Design review of a nanobody against a DUF2218 domain-containing protein

The starting design was a 125-residue nanobody that sat against the helices and loops of a DUF2218 domain-containing protein from Pseudomonadota, mainly through its third binding loop, CDR3. Nothing was tested in the laboratory, so every structure and every effect on binding is a computed prediction.

Target sequence: MLQSHTMIATPTASRYITRLCKHWGHRFHVDFDEQQGFIDFGDAQCRLAATATTLGITLISDNEASAELETVVEEHLLRFVPAGEHLAFAWQRTPAEAGGDAP

Starting nanobody: QVQLVESGGGSVQAGGSLRLSCAASGNVSSIRVMGWFRQGPGKEREGVASITIRDGKTYYTDSVKGRFTISQDNAKNTIYLQMNSLKPEDTAMYFCAGLDVPIAGSLKPRNYEYWGRGTQVTVSS

The two are predicted to dock like this:
Amino acid sequence: MLQSHTMIATPTASRYITRLCKHWGHRFHVDFDEQQGFIDFGDAQCRLAATATTLGITLISDNEASAELETVVEEHLLRFVPAGEHLAFAWQRTPAEAGGDAP
Amino acid sequence: QVQLVESGGGSVQAGGSLRLSCAASGNVSSIRVMGWFRQGPGKEREGVASITIRDGKTYYTDSVKGRFTISQDNAKNTIYLQMNSLKPEDTAMYFCAGLDVPIAGSLKPRNYEYWGRGTQVTVSS
């Protein structure tokens, strides 16, 4: 398993969380509010966290799927970006433990 | 917007073969996984096979392994299901489906966003 994380400068992080979680909520288990989001794809997960000025995104997936999942999330978010705004993605990958309840 | 159109269904004797096709059109670049599903009389819709578009990895439900082969032709935005050694139990409406997230091996109908209308496969003994 691999963890990918990016911190994106944006004043509208809550809107991105809401749009993304509603998009996938018909097909996957999601849980979100204005400040946090969670999407369970099964073999992969996406967590989102908002501050007033940032959107944090954390992906957990198989190592081979991580780059494609990053691209999928980027493409979905870029659909919501108004003219004159930009999202800058800088993914950092670190090892993650495979799913388990407790140490 | 994605449209999926299945073809190739029909009637065949047990032991026979059929090849299903599914052509995708519209926003096909959003599709990351495609799959075949089926629904027999009085049964729930079940996953048959799926293929990850980017790397071509394939997955099958146990009851079709060794008999069915999913494949893709990305130049035509089309997937296929070659069905060999057909059994009466394979009788079902077969559906093509598409998914916008690269979930390896997904055979859960709920996960799929795009669906075709289906093509009937009938296998007589």
């Amino acid at each position: 398993m691999l963890q990918s994380h990016t911190m994106i400068a944006t004043p509208t992080a809550s809107r991105y969380i809401t749009r993304l979680c509603k998009h996938w909520g018909h097909r996957f288990h999601v849980d979100f509010d204005e400040q946090q989001g969670f999407i369970d794809f099964g073999d992969a997960q996406c967590r989102l966290a908002a501050t007033a000025t940032t959107l944090g995104i954390t992906l957990i997936s198989d190592n081979e799927a991580s780059a494609e999942l990053e691209t999928v999330v980027e493409e979905h978010l870029l659909r919501f970006v108004p003219a004159g705004e930009h999202l800058a993605f800088a993914w950092q990958r670190t090892p993650a433990e495979a799913g388990g309840d407790a140490p | 917007q994605v449209q999926l159109v299945e073809s190739g269904g029909g009637s065949v004797q047990a032991g026979g073969s059929l090849r299903l096709s599914c052509a995708a059109s519209g926003n096909v670049s959003s599709i990351r996984v495609m799959g075949w599903f089926r629904q027999g009389p009085g049964k729930e819709r079940e996953g048959v096979a799926s293929i990850t578009i980017r790397d071509g990895k394939t997955y099958y439900t146990d009851s079709v392994k060794g008999r069915f082969t999913i494949s893709q032709d990305n130049a035509k935005n089309t997937i296929y299901l070659q069905m060999n050694s057909l059994k009466p139990e394979d009788t079902a409406m077969y559906f093509c489906a598409g998914l916008d997230v690269p979930i390896a091996g997904s055979l859960k109908p709920r996960n799929y966003e795009y669906w075709g209308r289906g093509t009937q496969v009938t296998v007589s003994s």

Residues are numbered sequentially along each chain, not by an antibody scheme, and all substitutions were in the binder. In CDR3, Asp100 hydrogen-bonded to target His23, Trp24 and His76, and both it and Glu113 formed salt bridges with target Arg27. Binder Val101 lay against the target's aromatic Trp24, Phe28 and Phe41. From CDR1 and CDR2, Arg32, Arg54 and Lys57 faced an acidic stretch made up of target Glu64, Glu68 and Glu75.

Trial 1 made p.Glu113Tyr, replacing the CDR3 glutamate that paired with target Arg27. The predicted affinity trailed that of the starting design by a wide margin. Tyrosine still rested on the arginine but could not offset its charge, and the lost salt bridge probably outweighed a new contact between binder Leu99 and target Phe28.

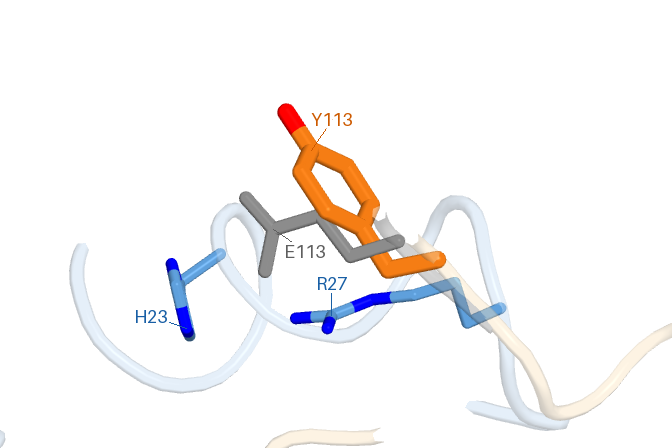
The p.Glu113Tyr site beside target His23 and Arg27, with the old side chain in gray, the new one in orange and target residues in blue. Each close-up shows one of several predicted models, with close polar atoms joined by dashes; some don't hold up in repeat predictions, and the text doesn't count them.

Trial 2 made p.Arg32His in CDR1, where arginine bridged to target Glu68 and Glu75 and touched Val72. Association was predicted to be favored over the starting design, and this variant became the current lead. Histidine lay against target Glu68 and Val72 without either salt bridge, while binder Arg54 reached target Glu64 and several other contacts lapsed. A compact ring may suit this helix surface better than a long, flexible side chain.

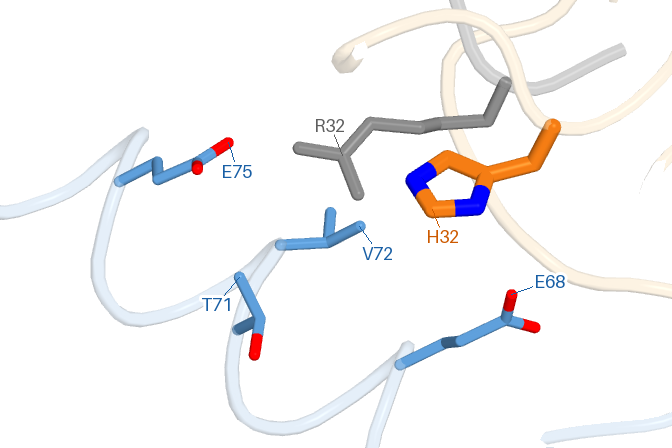
The p.Arg32His site with target Glu68, Thr71, Val72 and Glu75.

Trial 3 combined p.His32Asn, p.Leu99Pro, p.Ala104Gly and p.Tyr112Asn. His32 had rested on target Glu68 and Val72, the Ala104 backbone had bonded to target Asp43, and Leu99 and Tyr112 had grazed target Arg27. The set was predicted to destabilize the complex severely, and no reliable binding pose emerged. Proline and glycine may have disturbed the shape of CDR3, but no single substitution can be blamed.

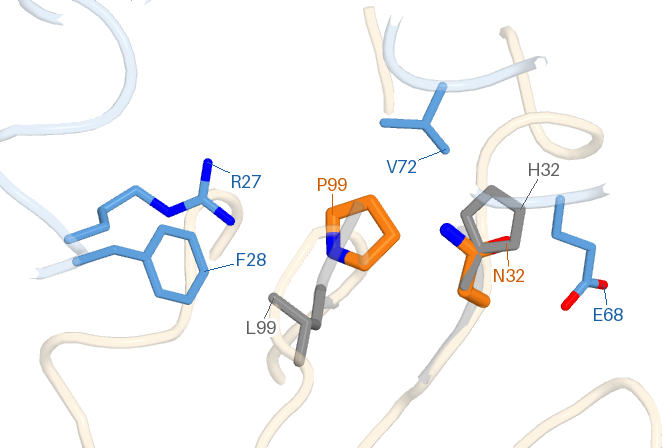
The p.His32Asn and p.Leu99Pro sites, overlaid on the earlier pose, with target Arg27, Phe28, Glu68 and Val72.

Trial 4 made p.Asn111Phe in CDR3. The asparagine touched target Phe28 and hydrogen-bonded to target Arg27 through both its backbone and its side chain. The computed affinity trailed that of the current lead. Phenylalanine kept the packing and the backbone bond but could not make the side-chain bond, and binder Arg110 lost its bond to the target His26 backbone. These losses may have outweighed polar contacts gained elsewhere.

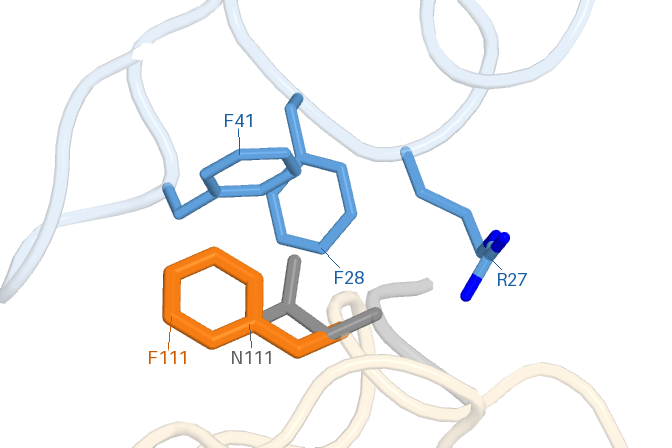
The p.Asn111Phe site with target Arg27, Phe28 and Phe41.

Trial 5 made p.Arg110Glu next door, where arginine bonded to the backbone of target His26 and lay along target Arg27. Modelled association was disfavored relative to the current lead. Glutamate only brushed those residues. Its charge might seem suited to a neighboring arginine, but it cannot donate a hydrogen bond to a backbone carbonyl, which likely mattered more.

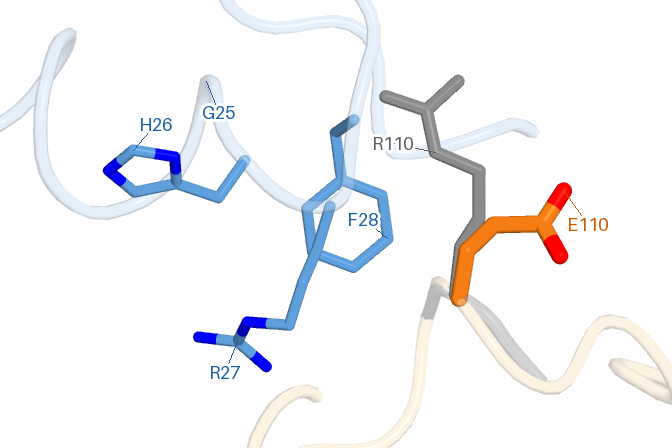
The p.Arg110Glu site with target Gly25, His26, Arg27 and Phe28.

Trial 6 combined p.Ile103Thr, p.Ala104Lys, p.Gly105Glu and p.Asn111Phe in CDR3. Ile103 had touched target Phe41, Ala104 had made a backbone bond to target Asp43, Gly105 had no steady partner, and Asn111 had engaged target Arg27 and Phe28. Together they were predicted to stabilize the complex, and all four entered the current lead. Thr103 hydrogen-bonded to target Asp43 and the Phe41 backbone. Lys104 kept the backbone bond and added salt bridges to target Asp62 and Glu64, Glu105 met target Gly42, and Phe111 lay on target Phe28. Better polar pairing with this acidic region is a plausible explanation, although the trial did not separate the contributions.

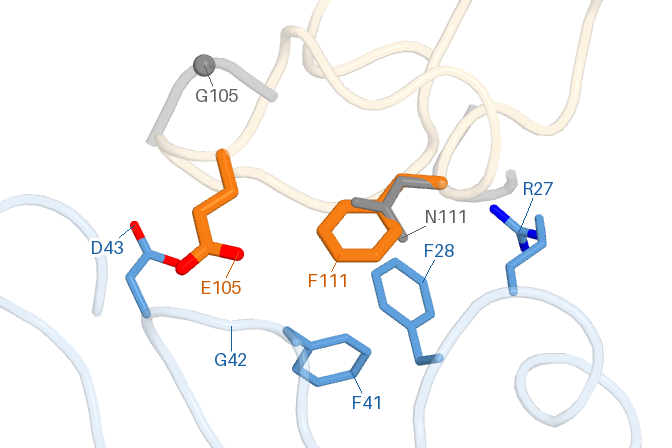
The p.Asn111Phe and p.Gly105Glu sites with target Arg27, Phe28, Phe41, Gly42 and Asp43.

Trial 7 made p.Thr103Gln, replacing the threonine that bonded to target Phe41 and Asp43. The expected affinity fell far behind that of the current lead. Glutamine held the Phe41 backbone but lost Asp43, and binder Glu105 left target Gly42. The longer side chain probably could not place its polar group where the short hydroxyl-bearing one had.

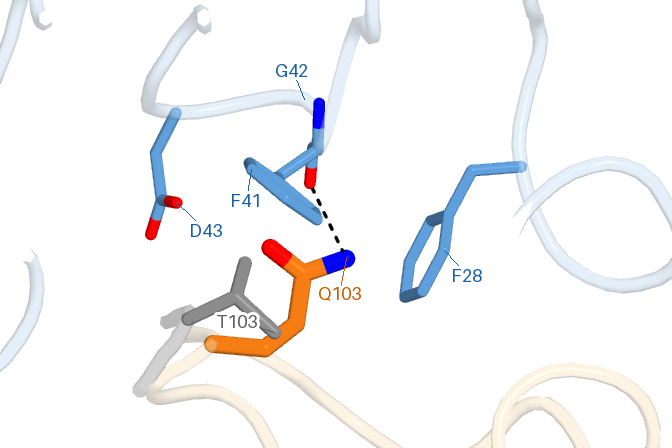
The p.Thr103Gln site with target Phe28, Phe41, Gly42 and Asp43.

Trial 8 combined p.Asn27Asp, p.Asp100Asn, p.Tyr112Trp and p.Glu113Gln. Binder Asn27, in CDR1, had skimmed target Arg79, and Tyr112 had skimmed target Arg27. Asp100 and Glu113 had both paired with target Arg27, with Asp100 also bonding to target His23, Trp24 and His76. Association was predicted to be strongly disfavored relative to the current lead, and the binder could not be placed with confidence. Neutralizing both partners of target Arg27 is a likely cause, though it was not tested separately.

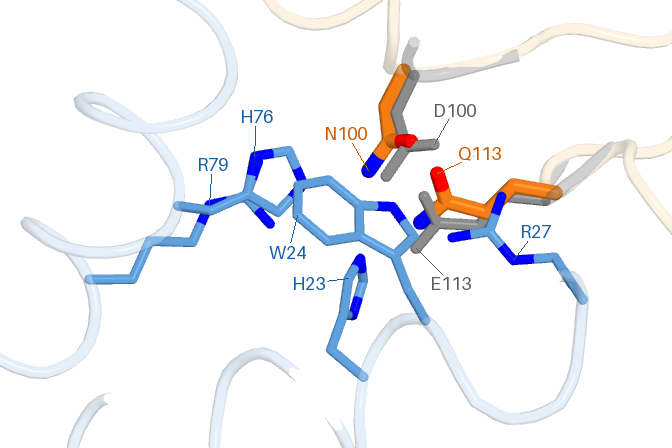
The p.Asp100Asn and p.Glu113Gln sites, overlaid on the earlier pose, with target His23, Trp24, Arg27, His76 and Arg79.

Trial 9 made p.Ser30Asn at a CDR1 serine in marginal contact with target Arg79. The substitution left the predicted stability of the complex about unchanged and was not kept. Asparagine found no steady partner, suggesting that this edge position contributed little.

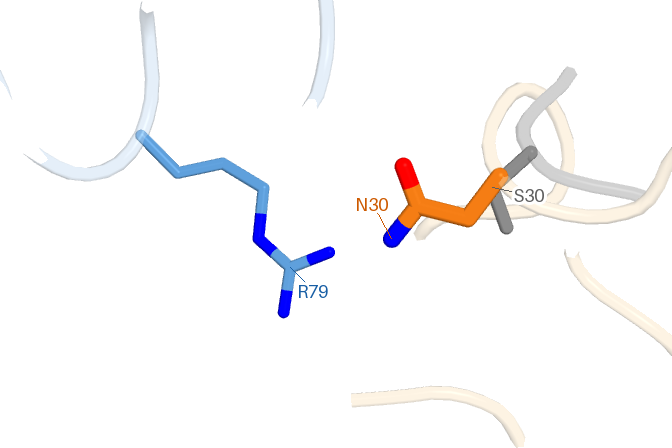
The p.Ser30Asn site with target Arg79.

Trial 10 made p.Asp100Glu, lengthening the acid that linked target His23, Trp24, Arg27 and His76. The predicted affinity lagged far behind that of the current lead. Glutamate kept both histidine bonds but lost target Trp24 and paired with target Arg79 instead of Arg27. Binder His32 also lost its bond to target Glu68. Since the charge was the same, the site appears to depend on aspartate's shorter reach.

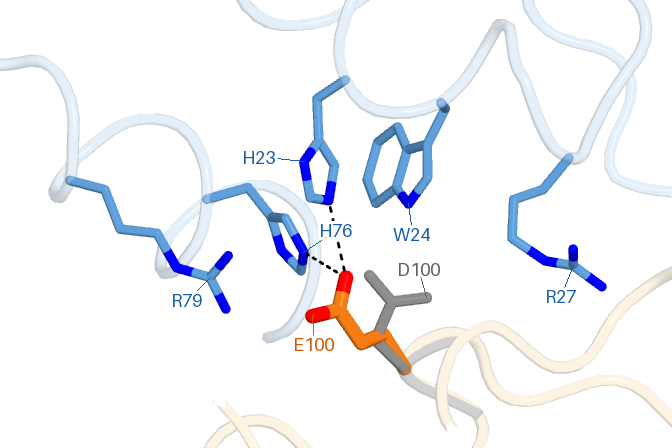
The p.Asp100Glu site with target His23, Trp24, Arg27, His76 and Arg79.

Trial 11 made p.Pro102Tyr, where the CDR3 proline nestled against target Glu68, Leu69 and Val72. Computed association was less favorable than for the current lead. Tyrosine lay on target Ala65 and Glu68, and binder Val101 exchanged target Trp24 for Val72. The larger ring probably shifted a turn that proline had held close to the helix.

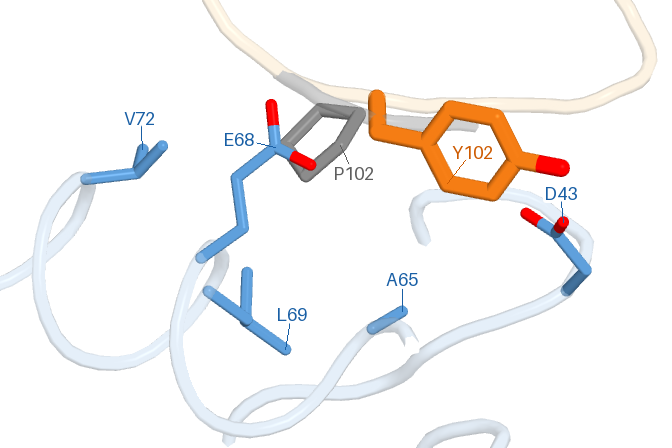
The p.Pro102Tyr site with target Ala65, Glu68, Leu69 and Val72.

Trial 12 made the reversion p.Phe111Asn, where phenylalanine touched target Phe28 and bonded through its backbone to target Arg27. The modelled complex was about as stable as before, and Phe111 stayed. Asparagine kept both contacts without recovering its earlier side-chain bond, which may explain why it no longer held an advantage. The gain in trial 6 therefore probably came from positions 103 to 105.

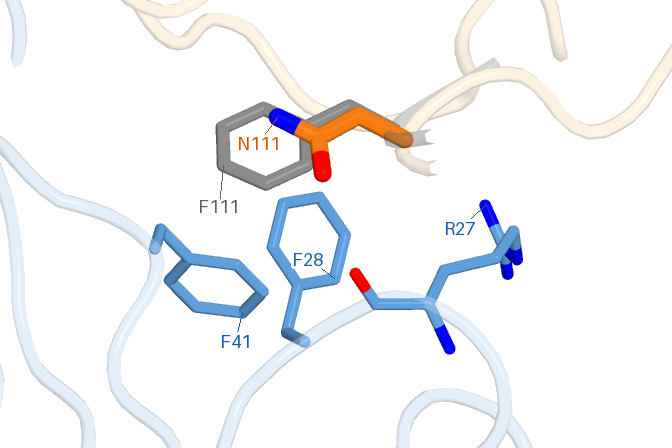
The p.Phe111Asn site with target Arg27, Phe28 and Phe41.

Trial 13 combined p.Asn27Lys, p.Asp100Ser, p.Lys104Asp and p.Glu105Ile. Binder Asn27 had grazed target Arg79, Asp100 had held its polar network around target Arg27, Lys104 had bridged to target Asp62 and Glu64, and Glu105 had touched target Gly42. The predicted affinity was far below that of the current lead, with no dependable pose. Removing the acid at 100 and placing one among the target's acids at 104 could each have contributed.

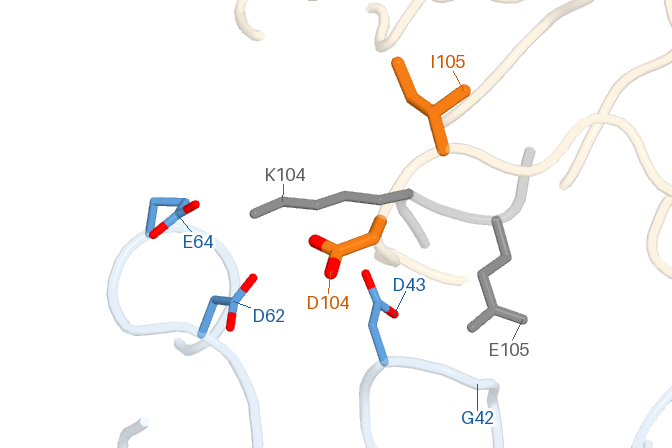
The p.Lys104Asp and p.Glu105Ile sites, overlaid on the earlier pose, with target Gly42, Asp43, Asp62 and Glu64.

Trial 14 made p.Thr52Phe at a CDR2 position with no steady target contact. Predicted association was favored over the current lead, and the substitution was carried forward. Phenylalanine made no steady contact either, so the contacts do not explain the gain.

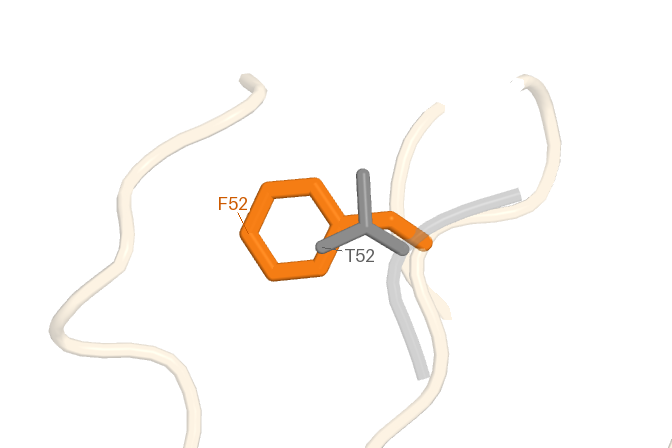
The p.Thr52Phe site, with no target residue close enough to be drawn.

Trial 15 joined p.Ser29Arg to the reversions p.His32Arg, p.Thr103Ile and p.Phe111Asn. Ser29 had brushed target Glu75, and His32 by now bonded to target Glu68 and Glu75. Thr103 had bonded to target Phe41 and Asp43, and Phe111 had engaged target Arg27 and Phe28. The combination greatly destabilized the computed complex. Arg29 found no steady partner, Arg32 regained its salt bridges and Asn111 kept the existing contacts. Ile103 traded hydrogen bonds for packing against target Phe28 and Phe41, while binder Lys104 lost target Glu64. Earlier trials point toward positions 32 and 103, though their shares are unknown.

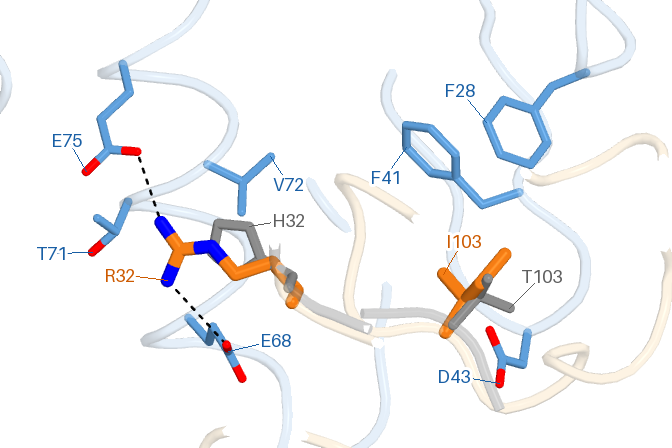
The p.His32Arg and p.Thr103Ile sites with target Phe28, Phe41, Asp43, Glu68, Val72 and Glu75.

Trial 16 combined p.Ser30Ala, p.Lys57Arg, p.Thr103Leu and p.Tyr112Phe. Thr103 had bonded to target Phe41 and Asp43, whereas Ser30, Lys57 and Tyr112 had only grazed target Arg79, Glu64 and Arg27, respectively. The expected affinity trailed that of the current lead by a large margin. Ala30 and Phe112 stayed peripheral, and Arg57 gained a salt bridge to target Glu64 as Lys104 lost its own. Leu103 lay against target Phe28 and Phe41 without hydrogen bonds, again suggesting, without isolating, a need for threonine's hydroxyl.

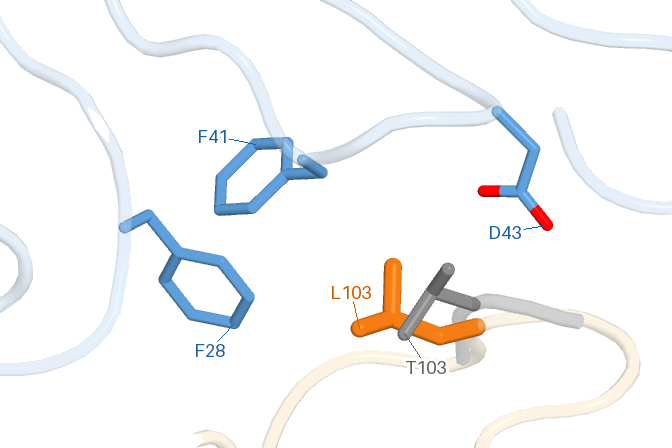
The p.Thr103Leu site with target Phe28, Phe41 and Asp43.

Trial 17 made p.Leu99Gly at a CDR3 leucine in light contact with target Arg27 and Phe28. Association was predicted to be disfavored relative to the current lead. Glycine had no steady contact, binder Arg54 and Lys104 lost salt bridges to target Glu68 and Glu64, and binder Asp55 came near the like-charged Glu68. Such scattered effects suggest that leucine helped support the loop.

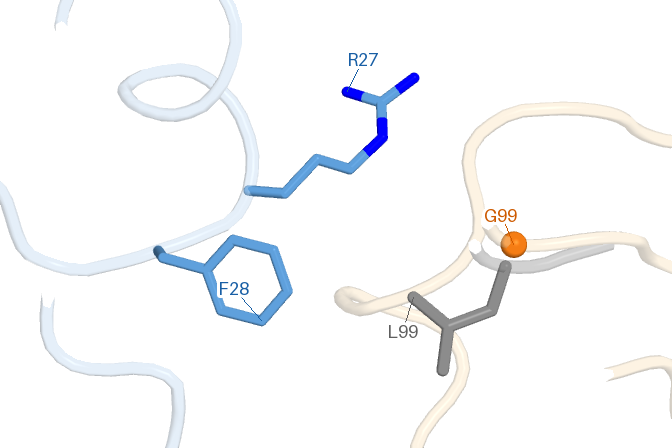
The p.Leu99Gly site with target Arg27 and Phe28.

Trial 18 made p.Glu113Ile at the glutamate that lay against target Arg27 and paired with its charge. The substitution was predicted to destabilize the complex. Isoleucine kept the packing but not the salt bridge, and nothing else changed. As with tyrosine, contact alone seemed unable to replace the charge.

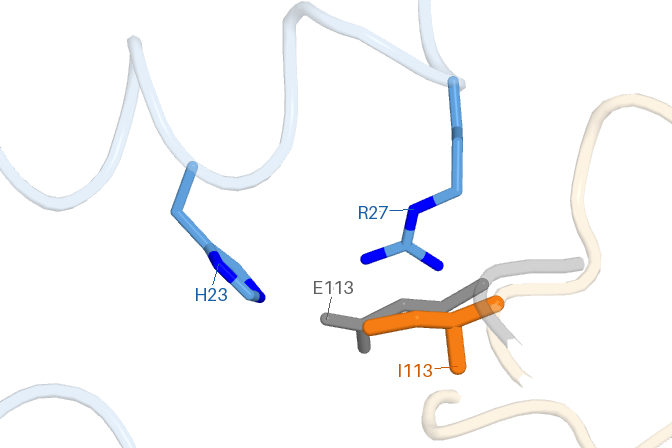
The p.Glu113Ile site with target His23 and Arg27.

Trial 19 made p.Pro102Phe, where proline now rested on target Glu68 and Val72. The modelled affinity fell far short of that of the current lead. Phenylalanine added contacts with target Ala65 and Leu69, but binder Lys104 lost its bridge to target Glu64 and Glu105 left target Gly42. As with tyrosine here, a bulky ring probably disturbed the neighboring loop residues.

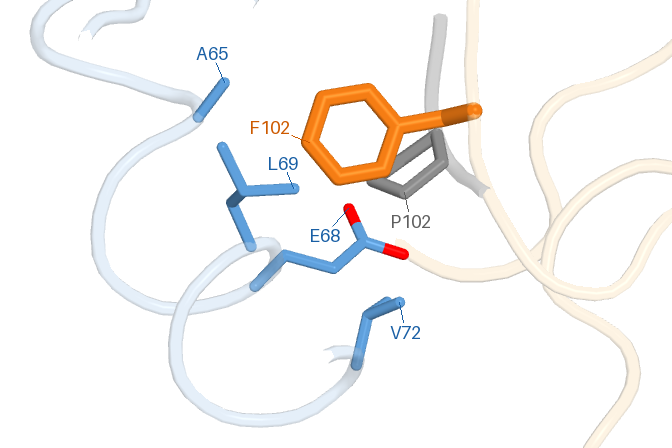
The p.Pro102Phe site with target Ala65, Glu68, Leu69 and Val72.

The best design was the lead from trial 14, carrying p.Arg32His, p.Thr52Phe, p.Ile103Thr, p.Ala104Lys, p.Gly105Glu and p.Asn111Phe. It was predicted to bind far better than the starting design, and its interface was modelled with confidence.

Final nanobody: QVQLVESGGGSVQAGGSLRLSCAASGNVSSIHVMGWFRQGPGKEREGVASIFIRDGKTYYTDSVKGRFTISQDNAKNTIYLQMNSLKPEDTAMYFCAGLDVPTKESLKPRFYEYWGRGTQVTVSS

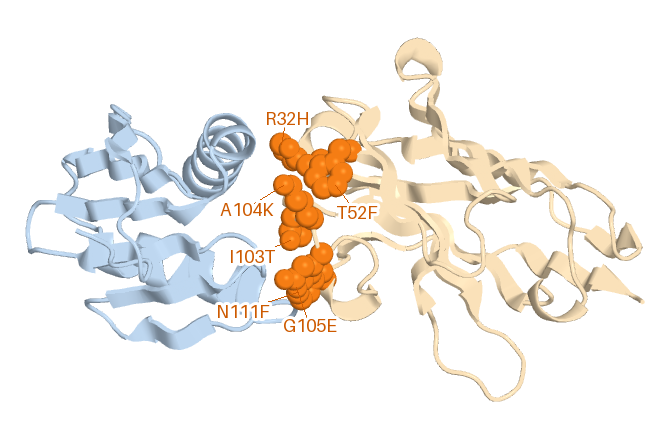
The whole final complex, with the target in pale blue, the binder in pale orange and the side chains that differ from the start as orange spheres.

Against this target, the predictions favor a closely fitted CDR3 with charges matched to each region. Binder Asp100 and Glu113 supply the acids for target Arg27, with aspartate also having the reach to bond to target His23, Trp24 and His76. Binder Val101 covers the aromatic patch, and compact Pro102 fits against the helix. A small hydroxyl side chain at binder position 103 suits target Phe41 and Asp43, while a positive one at 104 appears to suit target Asp62 and Glu64, although it was never tested alone. Outside CDR3, binder Arg54 pairs with target Glu68, histidine is favored over arginine at 32, and phenylalanine is favored at 52 for reasons unknown. In the later lead, binder positions 30 and 111 tolerated asparagine.

The predictions argue against lengthening the binder's acid at 100, removing the charge at 113, putting an aromatic ring at 102 or glycine at 99, and replacing Thr103 with a longer or purely hydrophobic residue. Added packing or a new salt bridge generally failed to help when it came at the expense of the polar contacts made by CDR3.